# Side-chain changes in a minibinder against Cas2

The target was the CRISPR-associated endoribonuclease Cas2 from Chloroflexota.

Target sequence: MLWIVSYDIPNDKRRRKVAKVMEGFGRRAQYSVFECDLTLAKMAQLTKSLKRLINNEEDDVRFYPLNKADVQRVRLLGKAQLNRAKGWYMV

Starting binder sequence: SKESFLTILYSAYIRFVFAVDDEEAADKFIERMIKLEELVKKKEITKEDKEEMEKIADEFEEFIKEFDLSPKEKEIVERLIRHIREFVKSQ

All structures and shifts in binding described here were computed predictions, and none was checked by measurement.

## 1. Y10->V

Y10, in the binder's first helix, lay against target M1, W3, L38, T39 and L40 and hydrogen-bonded to the backbone of L38 and L40. In the Y10->V variant, predicted recognition of the target was poorer, so the starting design remained the reference. Valine reached only W3 and L40 and lost the hydrogen bonds. It was probably too short to fill the space the ring had occupied.

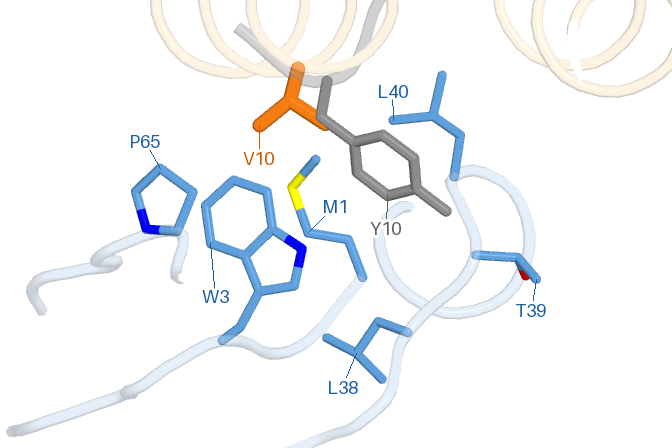
Y10->V beside target M1, W3, L38, T39 and L40, with the old side chain gray, the new one orange and target residues blue. The close-ups each come from a single predicted structure, whose polar contacts are dashed; some don't hold up in repeat predictions, and the text doesn't count them.

## 2. V20->S and D22->S

Neither of these binder loop residues had a lasting contact with the target. The double-serine variant was a stronger predicted hit and became the reference. The backbone of S20 now hydrogen-bonded to target K51, while S22 stayed clear. Binder T7, Y13 and I30 also gained contacts with target P65, T47 and L40, respectively. The loop may have settled differently, though this variant could not separate the two changes.

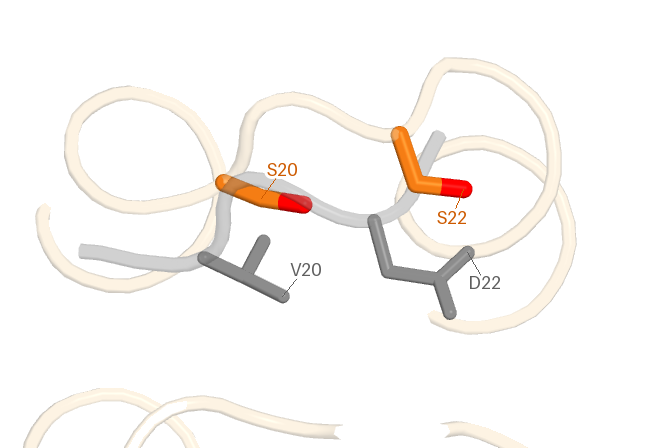
V20->S and D22->S, with no target residue near enough to be drawn.

## 3. E37->T

E37, in the binder's second helix, rested against target T39 and L40 and hydrogen-bonded to the L40 backbone. Following E37->T, predicted binding was reduced, and glutamate stayed. Threonine only grazed L40. Its shorter side chain apparently could not reach the backbone group that glutamate had used.

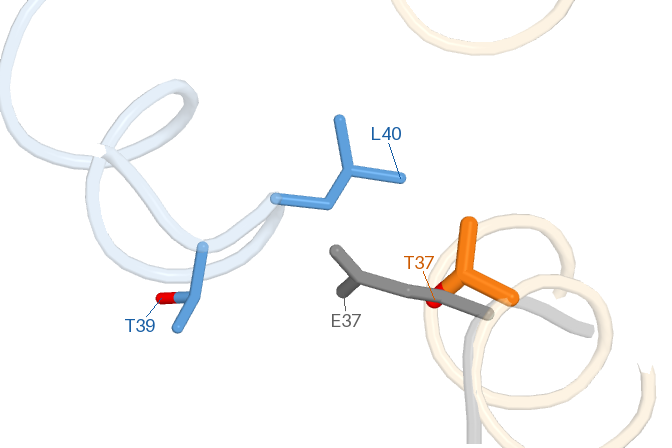
E37->T with target T39 and L40.

## 4. T7->V

T7, in the binder's first helix, touched target M1 and P65. Once T7->V was made, the modelled interaction was strengthened, giving a new reference. Valine kept both partners, and binder L6 joined it against M1, although binder E3 lost a hydrogen bond to the target's K68 backbone. Valine is shaped like threonine with a methyl replacing the hydroxyl, which likely suited these nonpolar neighbors.

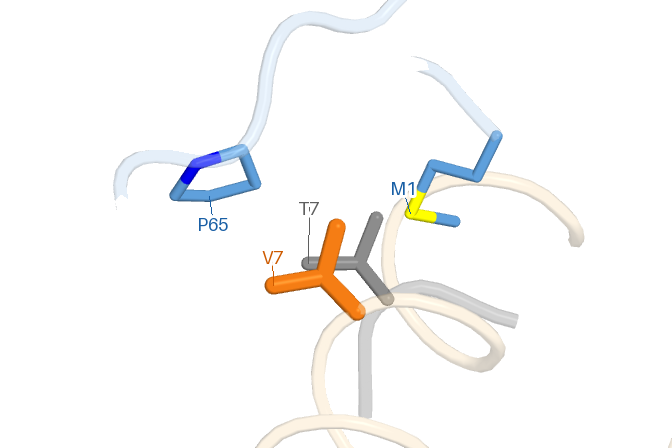
T7->V with target M1 and P65.

## 5. S20->V

Binder S20 hydrogen-bonded through its backbone to target K51. In the variant restoring valine here, predicted recognition was poorer, and serine was retained. The hydrogen bond survived, so the contacts did not explain the loss. The result did suggest that S20 had contributed to the earlier gain, perhaps because a small polar residue suited the loop.

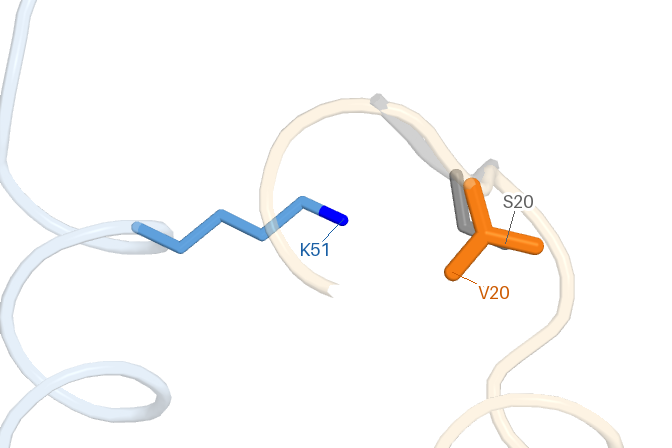
S20->V with target K51.

## 6. V17->I and M33->N

V17, in the binder's first helix, made a backbone hydrogen bond to target K51, while M33, in the second, just brushed target L40. The binder with both changes was a stronger predicted hit and took over as the reference.

I17 kept the bond and added contacts with target T47 and K48. N33 remained marginal, and binder Y13 lost touch with target M43 and T47, including its hydrogen bond to T47. Isoleucine's extra carbon was a plausible source of the gain, but neither change was tried alone.

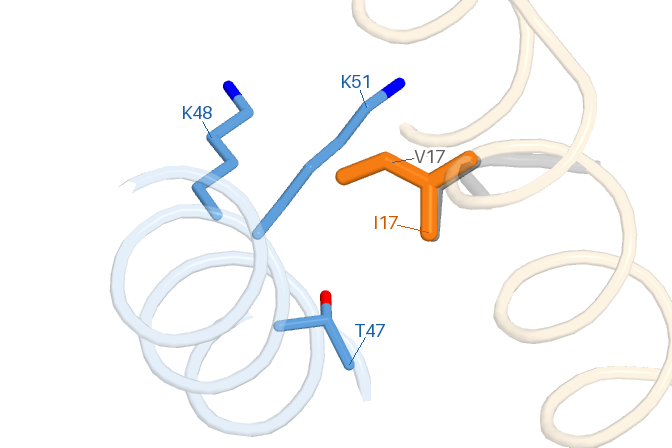
V17->I with target T47, K48 and K51.

## 7. Y10->Q and I17->Y

Binder Y10 contacted target M1, W3, T39, L40 and M43 and bonded to the L38 and L40 backbone. Binder I17 lay along target T47 and K48, its backbone bonded to K51. Following the pair of changes, predicted binding was sharply reduced, and both were dropped.

Q10 hydrogen-bonded to W3 and the L38 backbone but lost T39, M43 and the bond to L40. Y17 kept isoleucine's contacts and also leaned on K51. The thinner packing at position 10 looked the likelier cause.

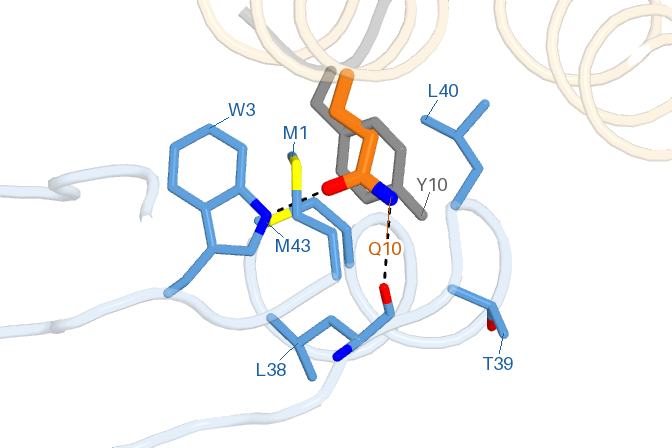
Y10->Q with target M1, W3, L38, T39, L40 and M43.

## 8. Y10->Q

This variant changed only binder Y10, the ring lying among target M1, W3, T39, L40 and M43. Once glutamine was in place, the predicted interaction was severely undermined, and the reference stood.

Glutamine again bonded to W3 and the L38 backbone while giving up T39, M43 and the bond to L40, and binder L6 again left target M1. This change was therefore enough for a large loss by itself. A flexible amide was probably a poor substitute for a flat ring on this largely nonpolar patch.

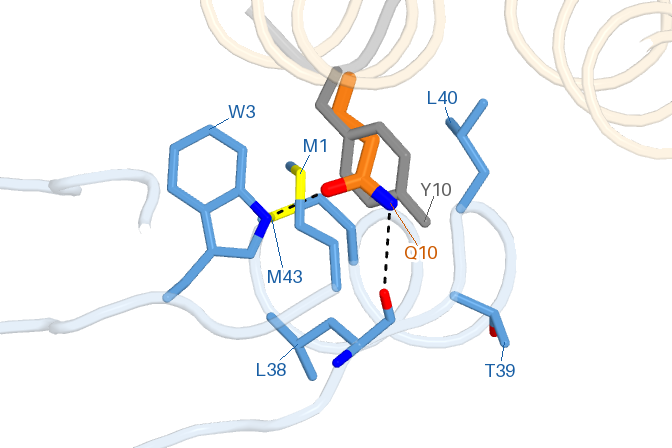
Y10->Q with target M1, W3, L38, T39, L40 and M43.

## 9. Y10->L and N33->F

Binder Y10 spanned the target from M1 and W3 to M43, whereas binder N33 only skimmed L40. In this variant, predicted recognition was far poorer, and neither change was kept. The binder could not be placed reliably on the target, so there were no contacts to interpret. Losing the ring fitted the earlier results, but a bulky F33 might also have interfered.

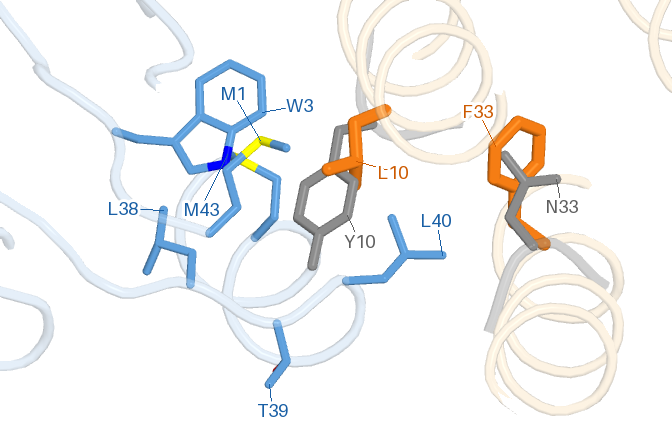
Y10->L and N33->F with target M1, W3, L38, T39, L40 and M43.

## 10. Y13->I

Y13, in the binder's first helix, by now touched only target A44. The binder with Y13->I was a stronger predicted hit and became the reference.

Isoleucine contacted both L40 and A44. Binder I17 also reached A44, and the backbone of binder F18 bonded to target K51. In exchange, binder I14 left target W3, and I30 and I34 left L40. A smaller nonpolar side chain may have let the two proteins' helices sit together more comfortably.

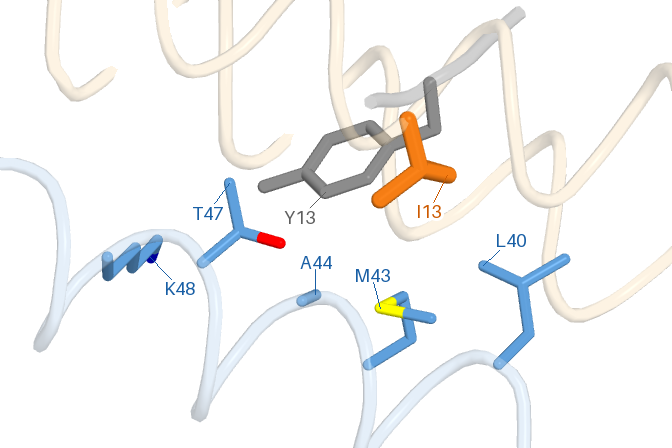
Y13->I with target L40, M43, A44, T47 and K48.

## 11. I17->Y and F18->W

Binder I17 rested on target A44, T47 and K48, and its neighbor F18 on T47, K51 and I54. Both bonded to K51 through their backbones. Following the two changes, predicted binding was reduced, and the reference was unchanged.

Y17 kept the same partners, while W18 traded T47 for L50. The salt bridge to target K48 passed from binder D27 to E23, and binder N33 and I34 lost their contacts with L40 and A41. Two larger rings may have shifted the binder, though neither could be blamed individually.

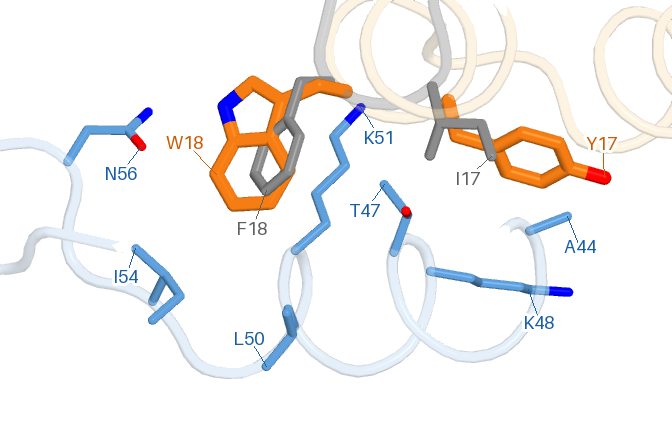
I17->Y and F18->W with target A44, T47, K48, L50, K51 and I54.

## 12. Y10->H

Binder Y10 touched target M1, W3, L38, T39, L40 and M43, with hydrogen bonds to the L38 and L40 backbone. Once Y10->H was made, the predicted interaction was roughly preserved, and the reference kept its tyrosine.

Histidine held all of that packing except M1, and hydrogen-bonded to W3 instead of the backbone. Tyrosine's particular bonds thus seemed replaceable, provided a flat ring with a polar group covered the patch.

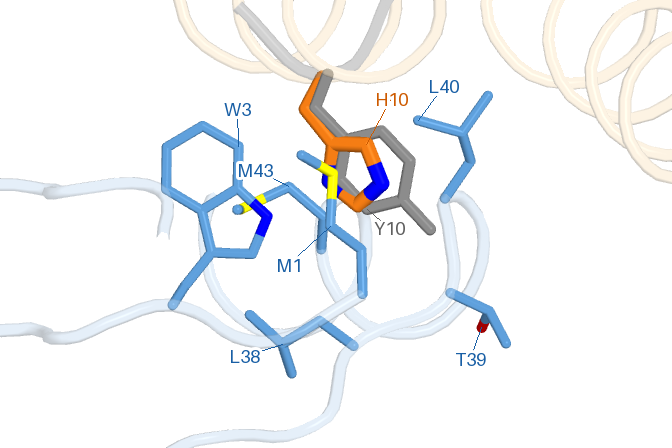
Y10->H with target M1, W3, L38, T39, L40 and M43.

## 13. E3->I and F18->Y

E3, near the binder's N-terminus, had only glancing contact with target M1, N67 and K68, while binder F18 lay against T47, K51 and I54. In this variant, predicted recognition was essentially intact, and the reference stayed. I3 remained peripheral. Y18 kept K51 and exchanged T47 and I54 for target N56, to which it hydrogen-bonded. The new polar contact may simply have offset the lost packing.

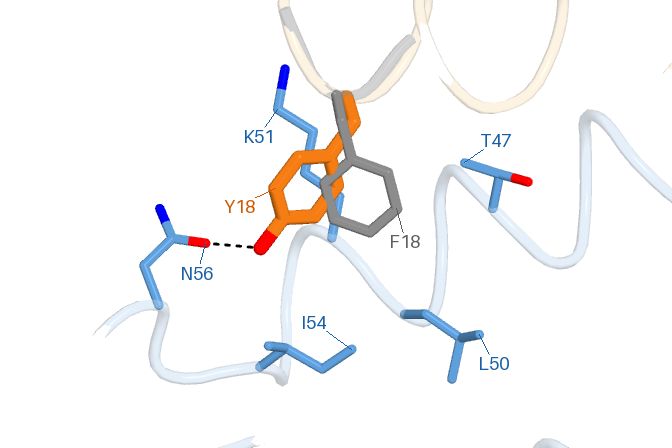
F18->Y with target T47, L50, K51, I54 and N56.

## 14. F18->L

Binder F18 contacted target T47, K51 and I54, and its backbone bonded to K51. The binder with F18->L was predicted to be a comparable hit and did not replace the reference. Leucine still touched T47 and K51 but lost I54 and the hydrogen bond. Neither those interactions nor an aromatic ring appeared essential here.

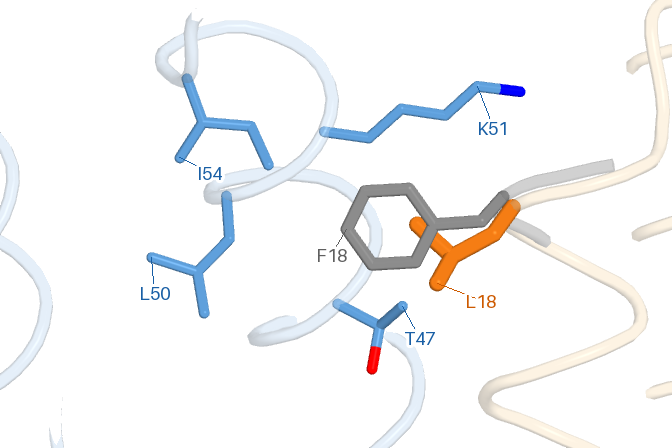
F18->L with target T47, L50, K51 and I54.

## 15. E3->P

Binder E3 sat at the fringe of target M1, N67 and K68. Following E3->P, predicted binding was about unaltered, and the change was not carried forward. Proline only brushed M1. It usually disrupts helices but is often tolerated in their first turn, and there was little contact to lose.

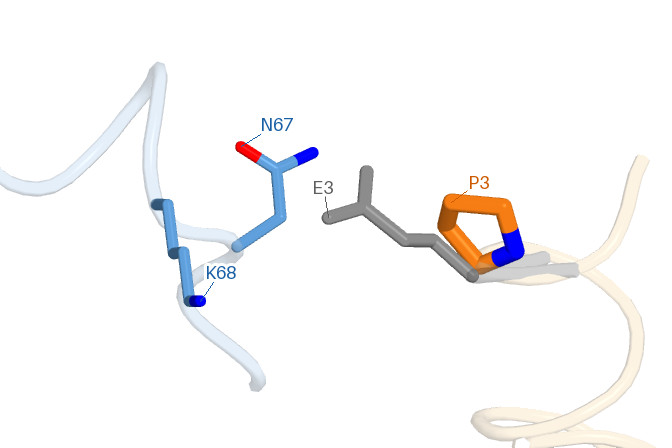
E3->P with target N67 and K68.

## 16. Y10->R and I17->V

Binder Y10 covered the patch around target W3 and L40, and binder I17 met A44, T47 and K48. Once both changes were made, the predicted interaction was undermined, and the reference held.

Arginine retained much of tyrosine's packing and the bond to the L38 backbone, but lost its packing against L38 and its bond to L40. Valine no longer reached A44. A charge on a nonpolar patch, a shorter residue at position 17, or both could have been responsible.

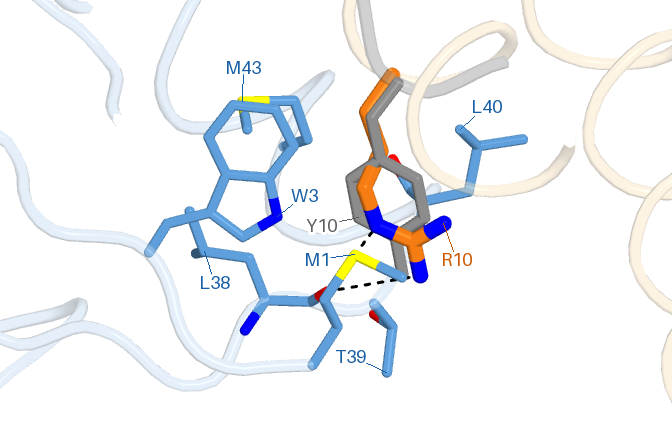
Y10->R with target M1, W3, L38, T39, L40 and M43.

## 17. I17->D

Binder I17 lay across A44, T47 and K48 on the target's helix. In the I17->D variant, predicted recognition was poorer, so isoleucine stayed.

Aspartate kept T47 and the backbone bond to K51 and hydrogen-bonded to the K48 backbone. It lost packing against A44 and K48, however, and formed no salt bridge with either lysine. This spot seemed to favor nonpolar contact, which the carbon chain of a lysine can also supply.

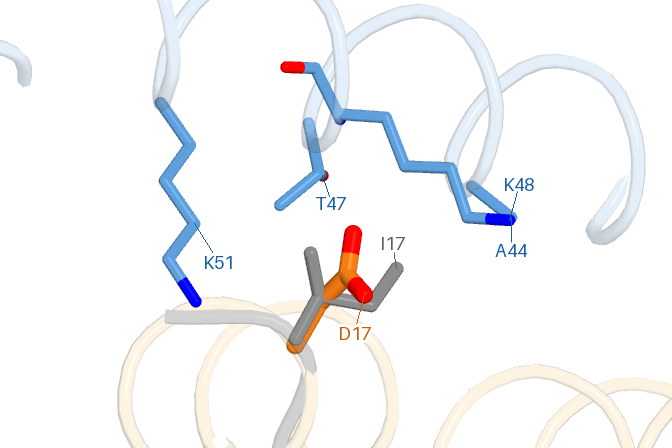
I17->D with target A44, T47, K48 and K51.

## 18. I13->A and F18->R

Binder I13 touched target L40 and A44, and binder F18 touched T47, K51 and I54. The binder with both changes was a comparable predicted hit, leaving the reference in place.

A13 scarcely reached L40, and R18 kept only the backbone bond to K51. The contacts did not explain why so much lost packing cost so little. Possibly the earlier gain at position 13 owed more to removing tyrosine than to adding isoleucine.

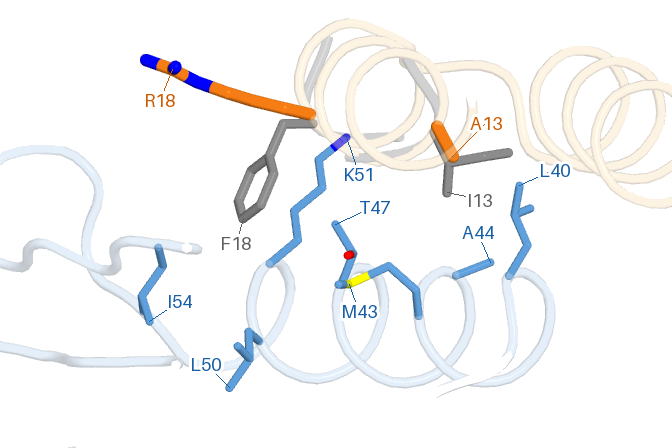
I13->A and F18->R with target L40, M43, A44, T47, L50, K51 and I54.

## What the predictions favor for Cas2

The best design overall was variant 10, which carried T7->V, Y13->I, V17->I, V20->S, D22->S and M33->N. It was predicted to bind far better than the starting design, with a confidently modelled interface.

Final binder sequence: SKESFLVILYSAIIRFIFASDSEEAADKFIERNIKLEELVKKKEITKEDKEEMEKIADEFEEFIKEFDLSPKEKEIVERLIRHIREFVKSQ

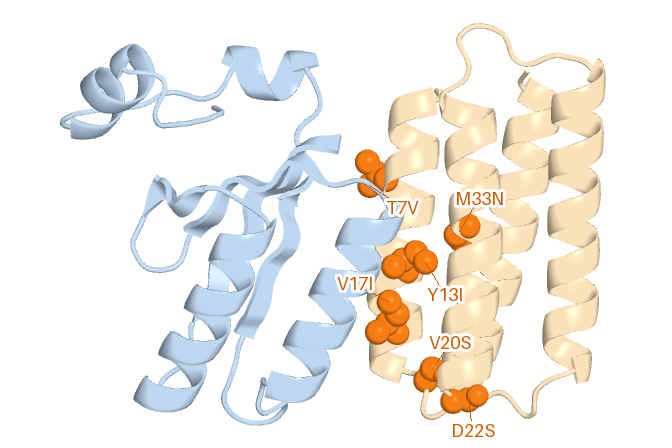
The final complex, with the target pale blue, the binder pale orange and side chains that differ from the start as orange spheres.

The predictions favored a ring at binder position 10, covering the target's patch around W3, L38, L40 and M43. Tyrosine and histidine both served. Valine and especially glutamine fared worse, as did leucine and arginine, though those two were tried only alongside other changes.

Around that anchor, the models preferred modest nonpolar side chains on the binder's first helix: valine at 7 against target M1 and P65, isoleucine rather than tyrosine at 13 against L40 and A44, and isoleucine at 17 along A44, T47 and K48. Polar residues had their place too, with serine favored over valine at loop position 20 and glutamate over threonine at 37, where it reached the target's L40 backbone. Binder D27 formed a salt bridge with target K48, but its value was never tested directly.

Binder positions 3 and 18 were fairly forgiving. The changes to avoid, by these predictions, were removing the ring at 10, shortening E37, placing aspartate at 17, and enlarging 17 and 18 together.